# Side-chain replacements in a minibinder and their predicted effects

The target was the large polyvalent protein associated domain-containing protein from Bacteroidota.

Target sequence: MAFSKENYLTEMKSMVDKAIEKLKAEKPEYVIYTVSIWTDPNAGSSSINFDSRQNSIHEVQQSNAFDKEEYEDLIEEGDLEGAELFKPETWIQRNCNPANFELRDFEEVTHADFPINWEYQKGGKCWSQLQPALTEIGNYTFNKIQEMQMDPDFELAINSKKDWYDKIWKLA

Starting binder sequence: MRLDFGFNIFVLEENGEWRLFIDNLDLEDKGIQPISDGRYSVFKLPEDRKERRKIIRNLRLLDIEERAQ

Predicted complex (target, then binder):
Amino acid sequence: MAFSKENYLTEMKSMVDKAIEKLKAEKPEYVIYTVSIWTDPNAGSSSINFDSRQNSIHEVQQSNAFDKEEYEDLIEEGDLEGAELFKPETWIQRNCNPANFELRDFEEVTHADFPINWEYQKGGKCWSQLQPALTEIGNYTFNKIQEMQMDPDFELAINSKKDWYDKIWKLA
Amino acid sequence: MRLDFGFNIFVLEENGEWRLFIDNLDLEDKGIQPISDGRYSVFKLPEDRKERRKIIRNLRLLDIEERAQ
């Protein structure tokens, strides 16, 4: 199996188009706060995920409450080095993890052309081919999503080798 | 509740049970034998909060160090 950029782009655009049609049909009043598109080169699959502002605020509150409790407990125990890992400067301001998005895996696609365990077998070299193609999908999706209801603070993100929330598109 | 420590590691809490999920190929890259076939090896974290906290601190530290590279 070998990566085909042409096939990947076709598959991803179809997934995006289906997601937008599905969102319009099933959730016409949904205001999109965040879109996440990510590709798992080892599973050979991709997804598009949507979040609302309300869910993002909820997830931020949960994450920061956990970090706050750990921070305060570690300070009380005198473990200042451990407390640094949970200090207020590290607390999140936005839910950027698509696993916690309200509409996670809203549409998915399987890429039959991907080499099996592509990233693991190639030591990260898959990303030199994959990242540019995924960026094109980010651009495609950003342009297409303009017809939807978007939060004023809307963000669209794609993943990279190291981060599921790497390249970001924002409204002007 | 879900806590993520980079792309390949997360902790899931459901009804008081805490489980650690580590991507099998990440384990193999670090020289550690996976304990299950699928995508993730799953480890039950200690019921004791202080012991569990030590593990979570170490996961957070490793995530920070990897992101700094």
């Amino acid at each position: 199996m070998a990566f085909s950029k042409e096939n990947y782009l076709t598959e991803m655009k179809s997934m995006v188009d289906k997601a937008i049609e599905k969102l319009k049909a099933e959730k016409p009043e949904y205001v999109i706060y965040t879109v996440s598109i990510w590709t798992d080169p080892n599973a050979g699959s991709s997804s598009i995920n949507f979040d609302s502002r309300q869910n993002s605020i909820h997830e931020v509150q949960q994450s920061n409450a956990f970090d706050k409790e750990e921070y305060e407990d570690l300070i009380e125990e005198g473990d200042l080095e451990g407390a640094e890992l949970f200090k207020p400067e590290t607390w999140i301001q936005r839910n950027c993890n698509p696993a916690n998005f309200e509409l996670r895996d809203f549409e998915e696609v399987t890429h039959a052309d991907f080499p099996i365990n592509w990233e693991y077998q190639k030591g990260g070299k898959c990303w030199s081919q994959l990242q540019p193609a995924l960026t094109e999908i980010g651009n495609y999706t950003f342009n297409k999503i303009q017809e939807m209801q978007m939060d004023p603070d809307f963000e669209l993100a794609i993943n990279s080798k190291k981060d599921w929330y790497d390249k970001i598109w924002k409204l002007a | 509740m879900r806590l993520d420590f980079g792309f390949n590691i997360f902790v899931l809490e459901e009804n008081g049970e805490w489980r650690l999920f580590i991507d099998n190929l990440d384990l193999e890259d670090k020289g550690i034998q996976p304990i299950s076939d699928g995508r993730y090896s799953v480890f039950k974290l200690p019921e004791d909060r202080k012991e569990r906290r030590k593990i979570i601190r170490n996961l957070r530290l490793l995530d920070i160090e990897e992101r700094a590279q």

All structures and binding effects described here were predicted by computation, and none was measured.

## The binder's second helix and the target's acidic patch

The first variant combined R to K at position 49, K to R at position 50 and R to K at position 60. Predicted affinity rose, and it became the running best. All three replacements lay in the binder's second helix. K49 kept salt bridges to target E69 and D73 but not E70, while R50 formed one with target E77, which the lysine had only grazed. K60 gave up a salt bridge to target D67, kept a hydrogen bond to the backbone of target L85, and lay against L85 as well as F86. No single replacement could be credited.

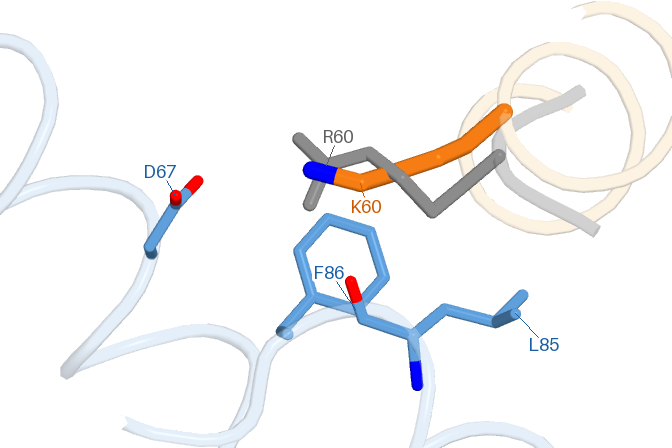
R to K at position 60, with the old side chain gray, the new one orange, and target D67, L85 and F86 blue. The close-ups each come from a single predicted structure, whose polar contacts are dashed; the text counts only contacts that most of the models share.

Reversing one of these, with K to R at position 49, lowered predicted affinity. The arginine regained the salt bridge to target E70, but elsewhere binder D26 and D29 lost their contacts with target Y120, and binder F7 shifted from target N159 to K161. An added salt bridge did not guarantee a better interface overall.

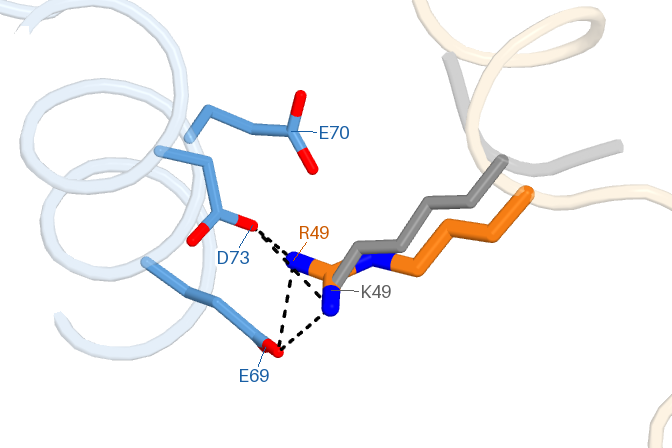
K to R at position 49, beside target E69, E70 and D73.

With R to K at position 53 and R to Y at position 57, predicted affinity fell sharply. Binder R53 had paired with target E70, D73 and E77 and rested against L74, while binder R57 had paired with target D79. The variant could not be placed reliably on the target. Disrupted charge pairing was a plausible cause, at either position.

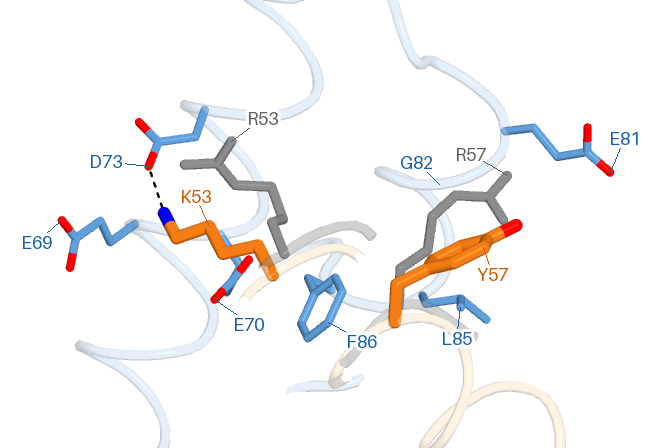
R to K at position 53 and R to Y at position 57, near target E70, D73, L85 and F86.

## The binder's loop, first strand and helices

Pairing G to S at position 6 with R to L at position 50 made predicted affinity fall. The binder sat differently on the target, with loop residue S6 brushing target D163 where the glycine had brushed W164. Binder L50, lacking a charge, lost the salt bridge to target E77 and found no lasting partner.

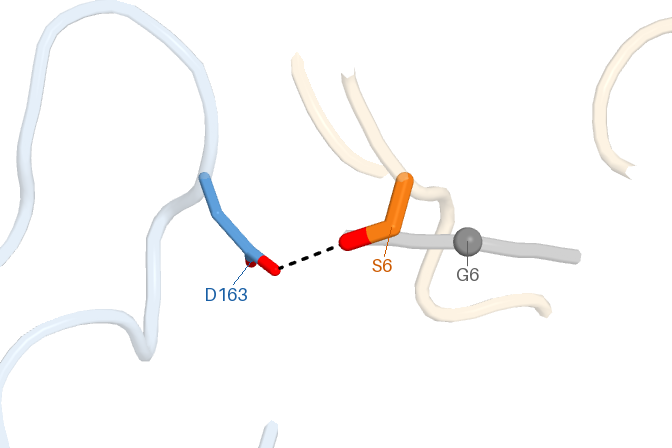
G to S at position 6 near target D163, with the old binder laid onto the new pose.

The next variant carried F to N at position 7, D to P at position 29 and R to Y at position 57. Predicted affinity fell steeply, and no dependable pose emerged. In the running best, F7 lay against target N159 and W164, D29 against target Y120, and R57 paired with target D79. Losing the loop's aromatic ring or the arginine's charge could each have mattered.

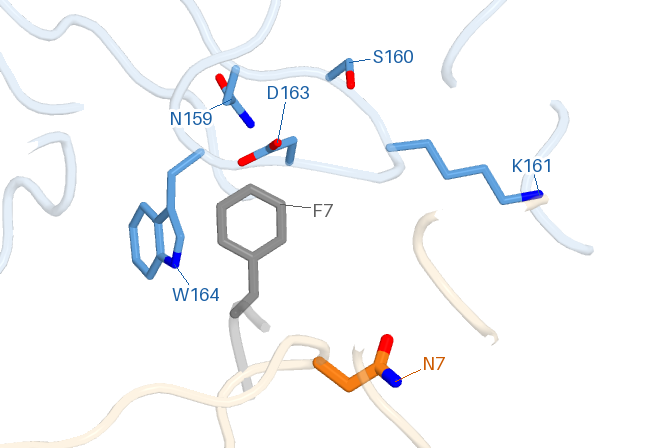
F to N at position 7, laid onto the earlier design's pose, near target N159 and W164.

A large fall in predicted affinity followed R to H at position 2 with R to D at position 53. Binder R2, in the first strand, had touched target A99. The new contacts were uncertain, but an aspartate at position 53 would have faced target E70, D73 and E77, probably turning attraction into repulsion.

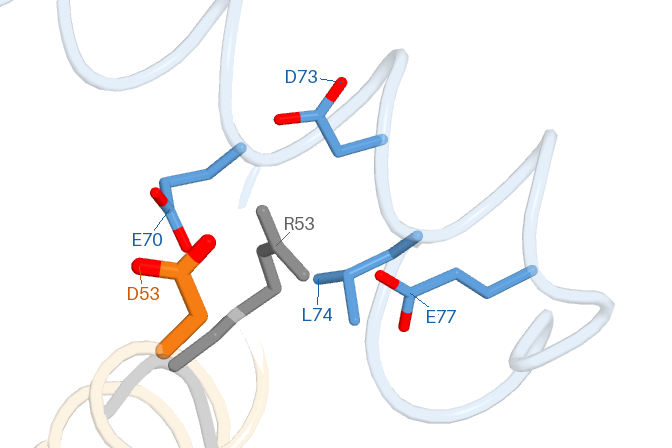
R to D at position 53, laid onto the earlier design's pose, with target E70, D73, L74 and E77.

On its own, D to P at position 29 left predicted affinity about the same and was not carried forward. The proline, in the binder's first helix, leaned on target Y120 as the aspartate had, although a backbone hydrogen bond between binder Q69 and target K162 disappeared. This suggested that the earlier loss involving P29 owed more to position 7 or 57.

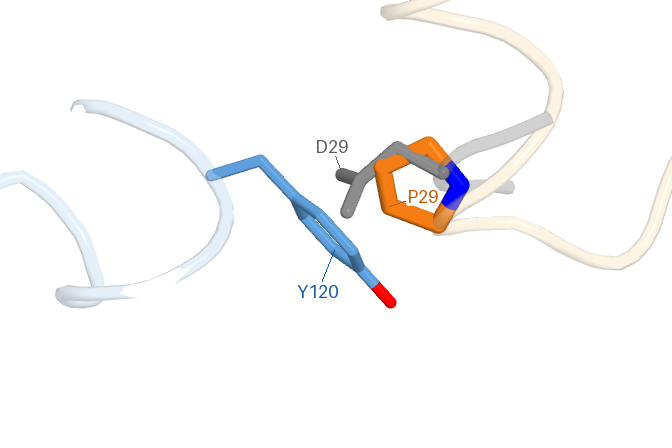
D to P at position 29, beside target Y120.

Predicted affinity also held roughly steady after F to P at position 7 with L to A at position 25, so the running best stayed. P7 only grazed target W164, and A25 kept contact with target Y120 but not N42. Both large side chains seemed dispensable here, and the contacts did not explain why thinner packing cost so little.

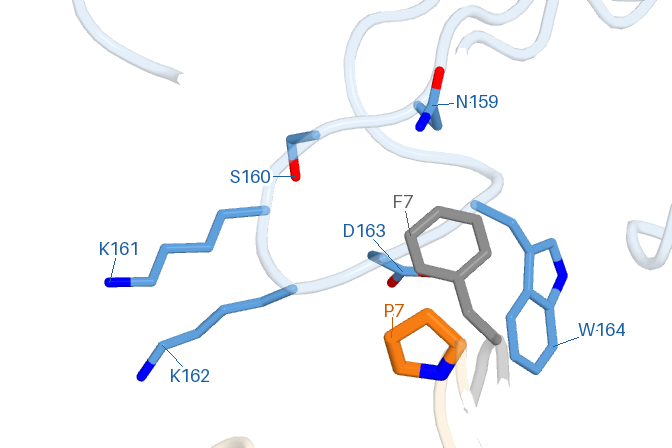
F to P at position 7, beside the target loop from N159 to W164.

Combining R to K at position 50, E to P at position 51 and R to I at position 57 sent predicted affinity far down, leaving no trustworthy pose. Binder R50 and R57 had paired with target E77 and D79, whereas binder E51 had no stable partner. Proline lacks the backbone hydrogen that a helix uses for bonding, so it may have disturbed the second helix, but this variant could not separate the three effects.

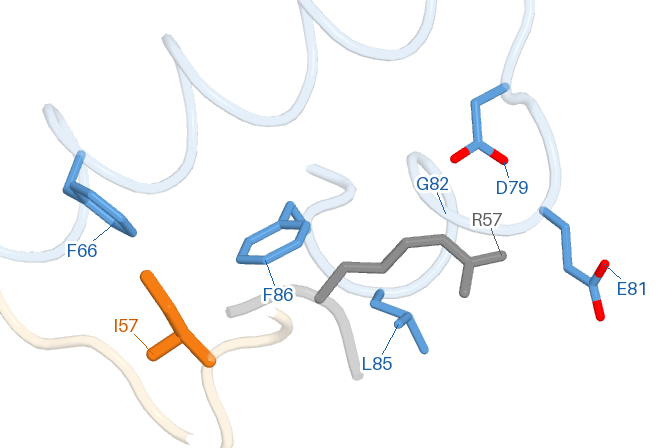
R to I at position 57, laid onto the earlier design's pose, near target D79, G82, L85 and F86.

The single replacement R to P at position 2 caused a large fall in predicted affinity. R2 had rested on target A99 close to the like-charged R104, so removing its charge might have looked helpful. Yet the variant had no reliable placement, perhaps because proline distorted the strand that also presented binder M1, L3 and D4 to the target.

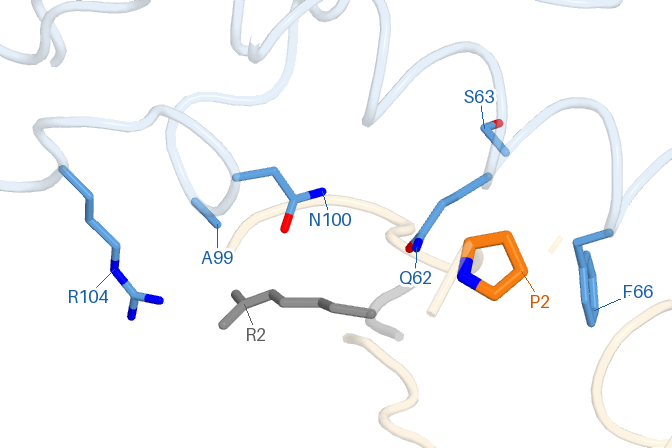
R to P at position 2, laid onto the earlier design's pose, near target F66, A99 and R104.

## Polar and aromatic contacts across the interface

Predicted affinity fell with K to H at position 49. The lysine's salt bridges to target E69 and D73 gave way to a hydrogen bond with D73, and contacts with target N42, Y120 and K162 were lost elsewhere. Histidine is shorter and mostly uncharged at neutral pH, which likely suited this acidic patch less well.

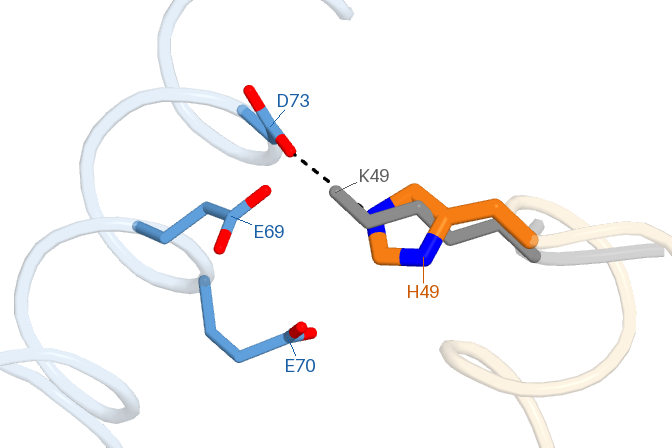
K to H at position 49, facing target E69, E70 and D73.

Another variant joined W to R at position 18, R to Y at position 53 and R to Y at position 67, and predicted affinity dropped a long way. Binder W18, in the third strand, had lain against target F66. R53 had engaged the acidic patch, and R67 had bonded with target K162 and D163. With aromatic packing and charges changed together, and no credible pose, the loss could not be apportioned.

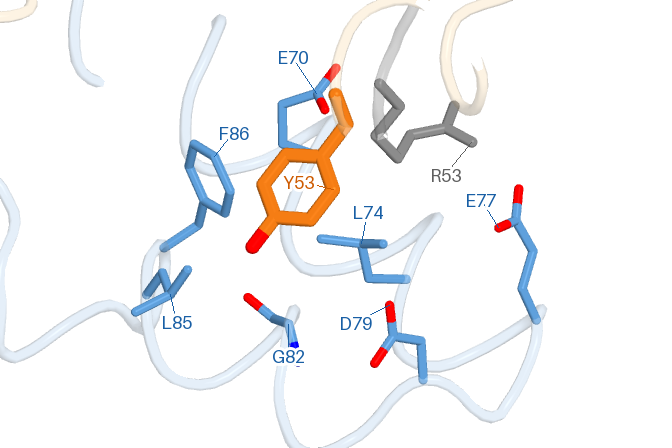
R to Y at position 53, laid onto the earlier design's pose, near target E70, L74 and E77.

After D to R at position 4 with G to S at position 6, predicted affinity fell heavily and the binder's placement became uncertain. D4 had hydrogen-bonded to target N97, and G6 had skimmed target W164. A long, positive arginine may have been unable to keep that bond, though S6 had also appeared in an earlier loss and could have contributed.

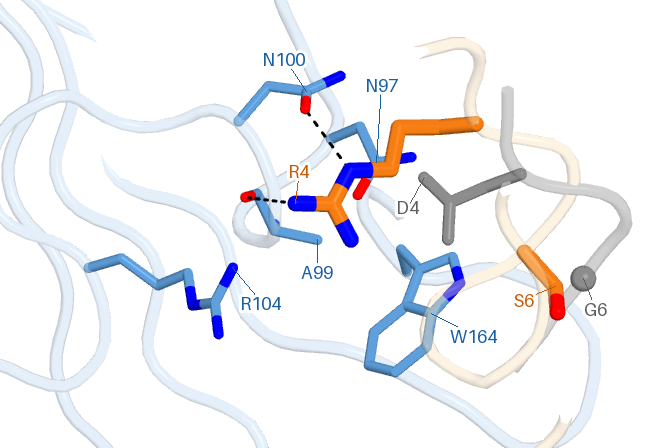
D to R at position 4 and G to S at position 6, with target N97, R104 and W164.

D to Y at position 26, together with K to R at position 49, raised predicted affinity and gave a new running best. Y26, in the first helix, only brushed target Y120, to which the aspartate had hydrogen-bonded. R49 kept the salt bridges to target E69 and D73 and added packing against E69. Elsewhere, binder F7 moved from target N159 to K162, and binder R53 lost its salt bridge to target E70. Because R49 alone had lowered predicted affinity in the same background, the gain pointed to Y26, alone or with R49, although its contacts did not show why.

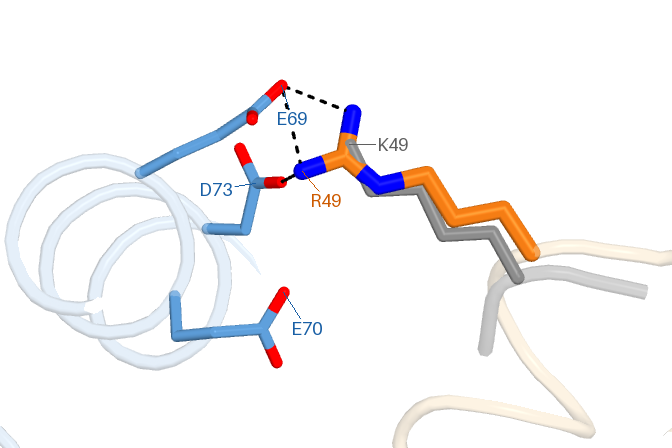
K to R at position 49, with target E69, E70 and D73.

## The target's helical face and the region around Y120

Predicted affinity fell far below the new running best with R to F at position 53 and R to S at position 67. R53 had formed salt bridges with target D73 and E77, whereas R67 had only lightly touched the target loop around D163. No reliable pose resulted. Position 53 was the likelier cause, since every variant that replaced it had fared badly, though none had changed it alone.

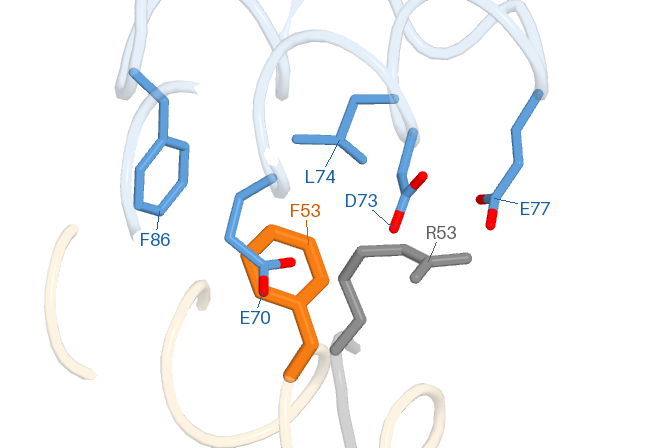
R to F at position 53, among target E70, D73, L74, E77 and F86.

By itself, R to I at position 57 made predicted affinity rise, and this variant became the running best. The arginine had paired with target D79 and touched G82, while the isoleucine settled against target L74, L85 and F86. Binder R53 also regained its salt bridge to target E70, although its packing on D73 was lost, as was that of binder I56 on target F66. Covering a hydrophobic patch was apparently worth more than the D79 salt bridge. The earlier loss involving I57 therefore probably reflected its companion replacements or its different background.

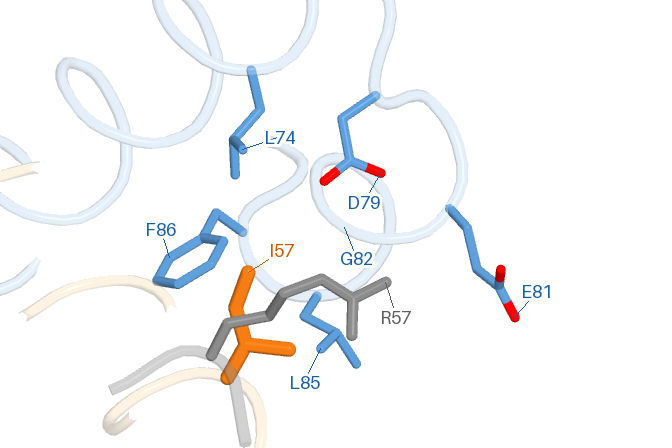
R to I at position 57, near target L74, D79, L85 and F86.

N to E at position 8 with R to K at position 50 left predicted affinity essentially unchanged, and neither was kept. E8, in the binder's loop, lost the asparagine's hydrogen bond to target Y120 and merely grazed it. K50 preserved the salt bridge to target E77, suggesting that either positive side chain could serve.

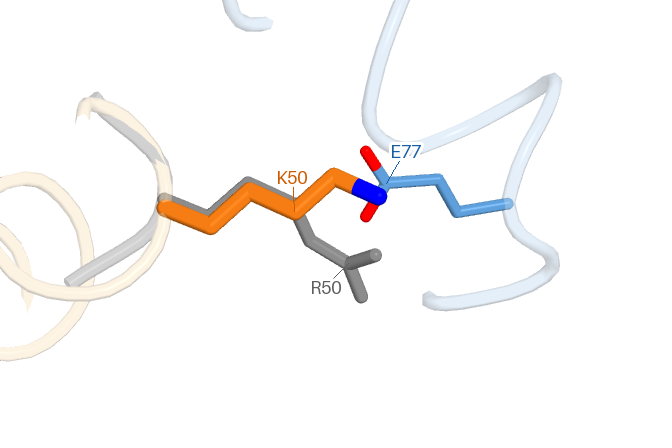
R to K at position 50, beside target E77.

With N to W at position 8, predicted affinity fell sharply. The tryptophan lost the hydrogen bond to target Y120 and made no lasting contact, while binder R2, D4 and F7 lost contacts with target A99, N97 and W38, respectively. Since the glutamate variant had given up the same bond without evident cost, the bulky ring had more likely unsettled the loop and neighboring strand.

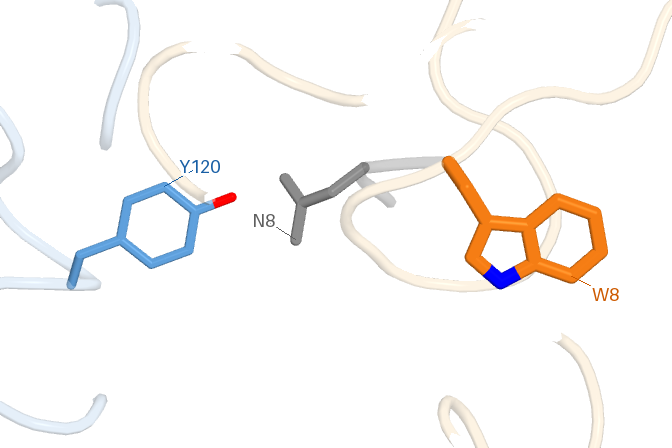
N to W at position 8, beside target Y120.

## The whole interface

The overall best design differed from the start by D to Y at position 26, K to R at position 50, R to I at position 57 and R to K at position 60. Its predicted affinity was far higher than the starting binder's, and its interface was modelled with confidence.

Final binder sequence: MRLDFGFNIFVLEENGEWRLFIDNLYLEDKGIQPISDGRYSVFKLPEDRRERRKIIINLKLLDIEERAQ

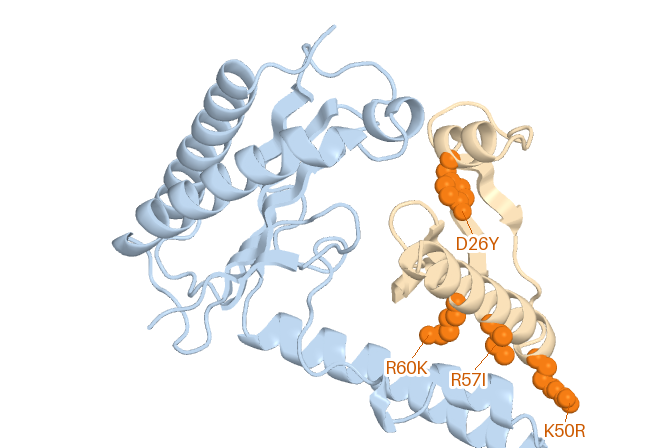
The final complex, with the target pale blue, the binder pale orange and the side chains that differ from the start as orange spheres.

The predictions favored a second helix offering two kinds of chemistry. Positive side chains at binder positions 49, 50 and 53 met target E69, E70, D73 and E77, with arginine apparently preferred at 53 and either arginine or lysine workable at the others. Beside them, binder I56, I57, K60 and L61 covered the hydrophobic patch of target L74, L85 and F86, where isoleucine outdid arginine at 57.

Elsewhere, the favored design set hydrophobic M1, L3 and W18 against target F66, hydrogen-bonded D4 to target N97, and paired R39 with target D40. Binder positions 25 and 29 touched target Y120 and tolerated alanine and proline, respectively, while tyrosine appeared beneficial at 26. The predictions argued against proline at position 2, tryptophan at 8 and histidine at 49. On the weaker evidence of combined replacements, they also disfavored giving up binder R53 or D4, placing tyrosine at 57, or putting proline at 51.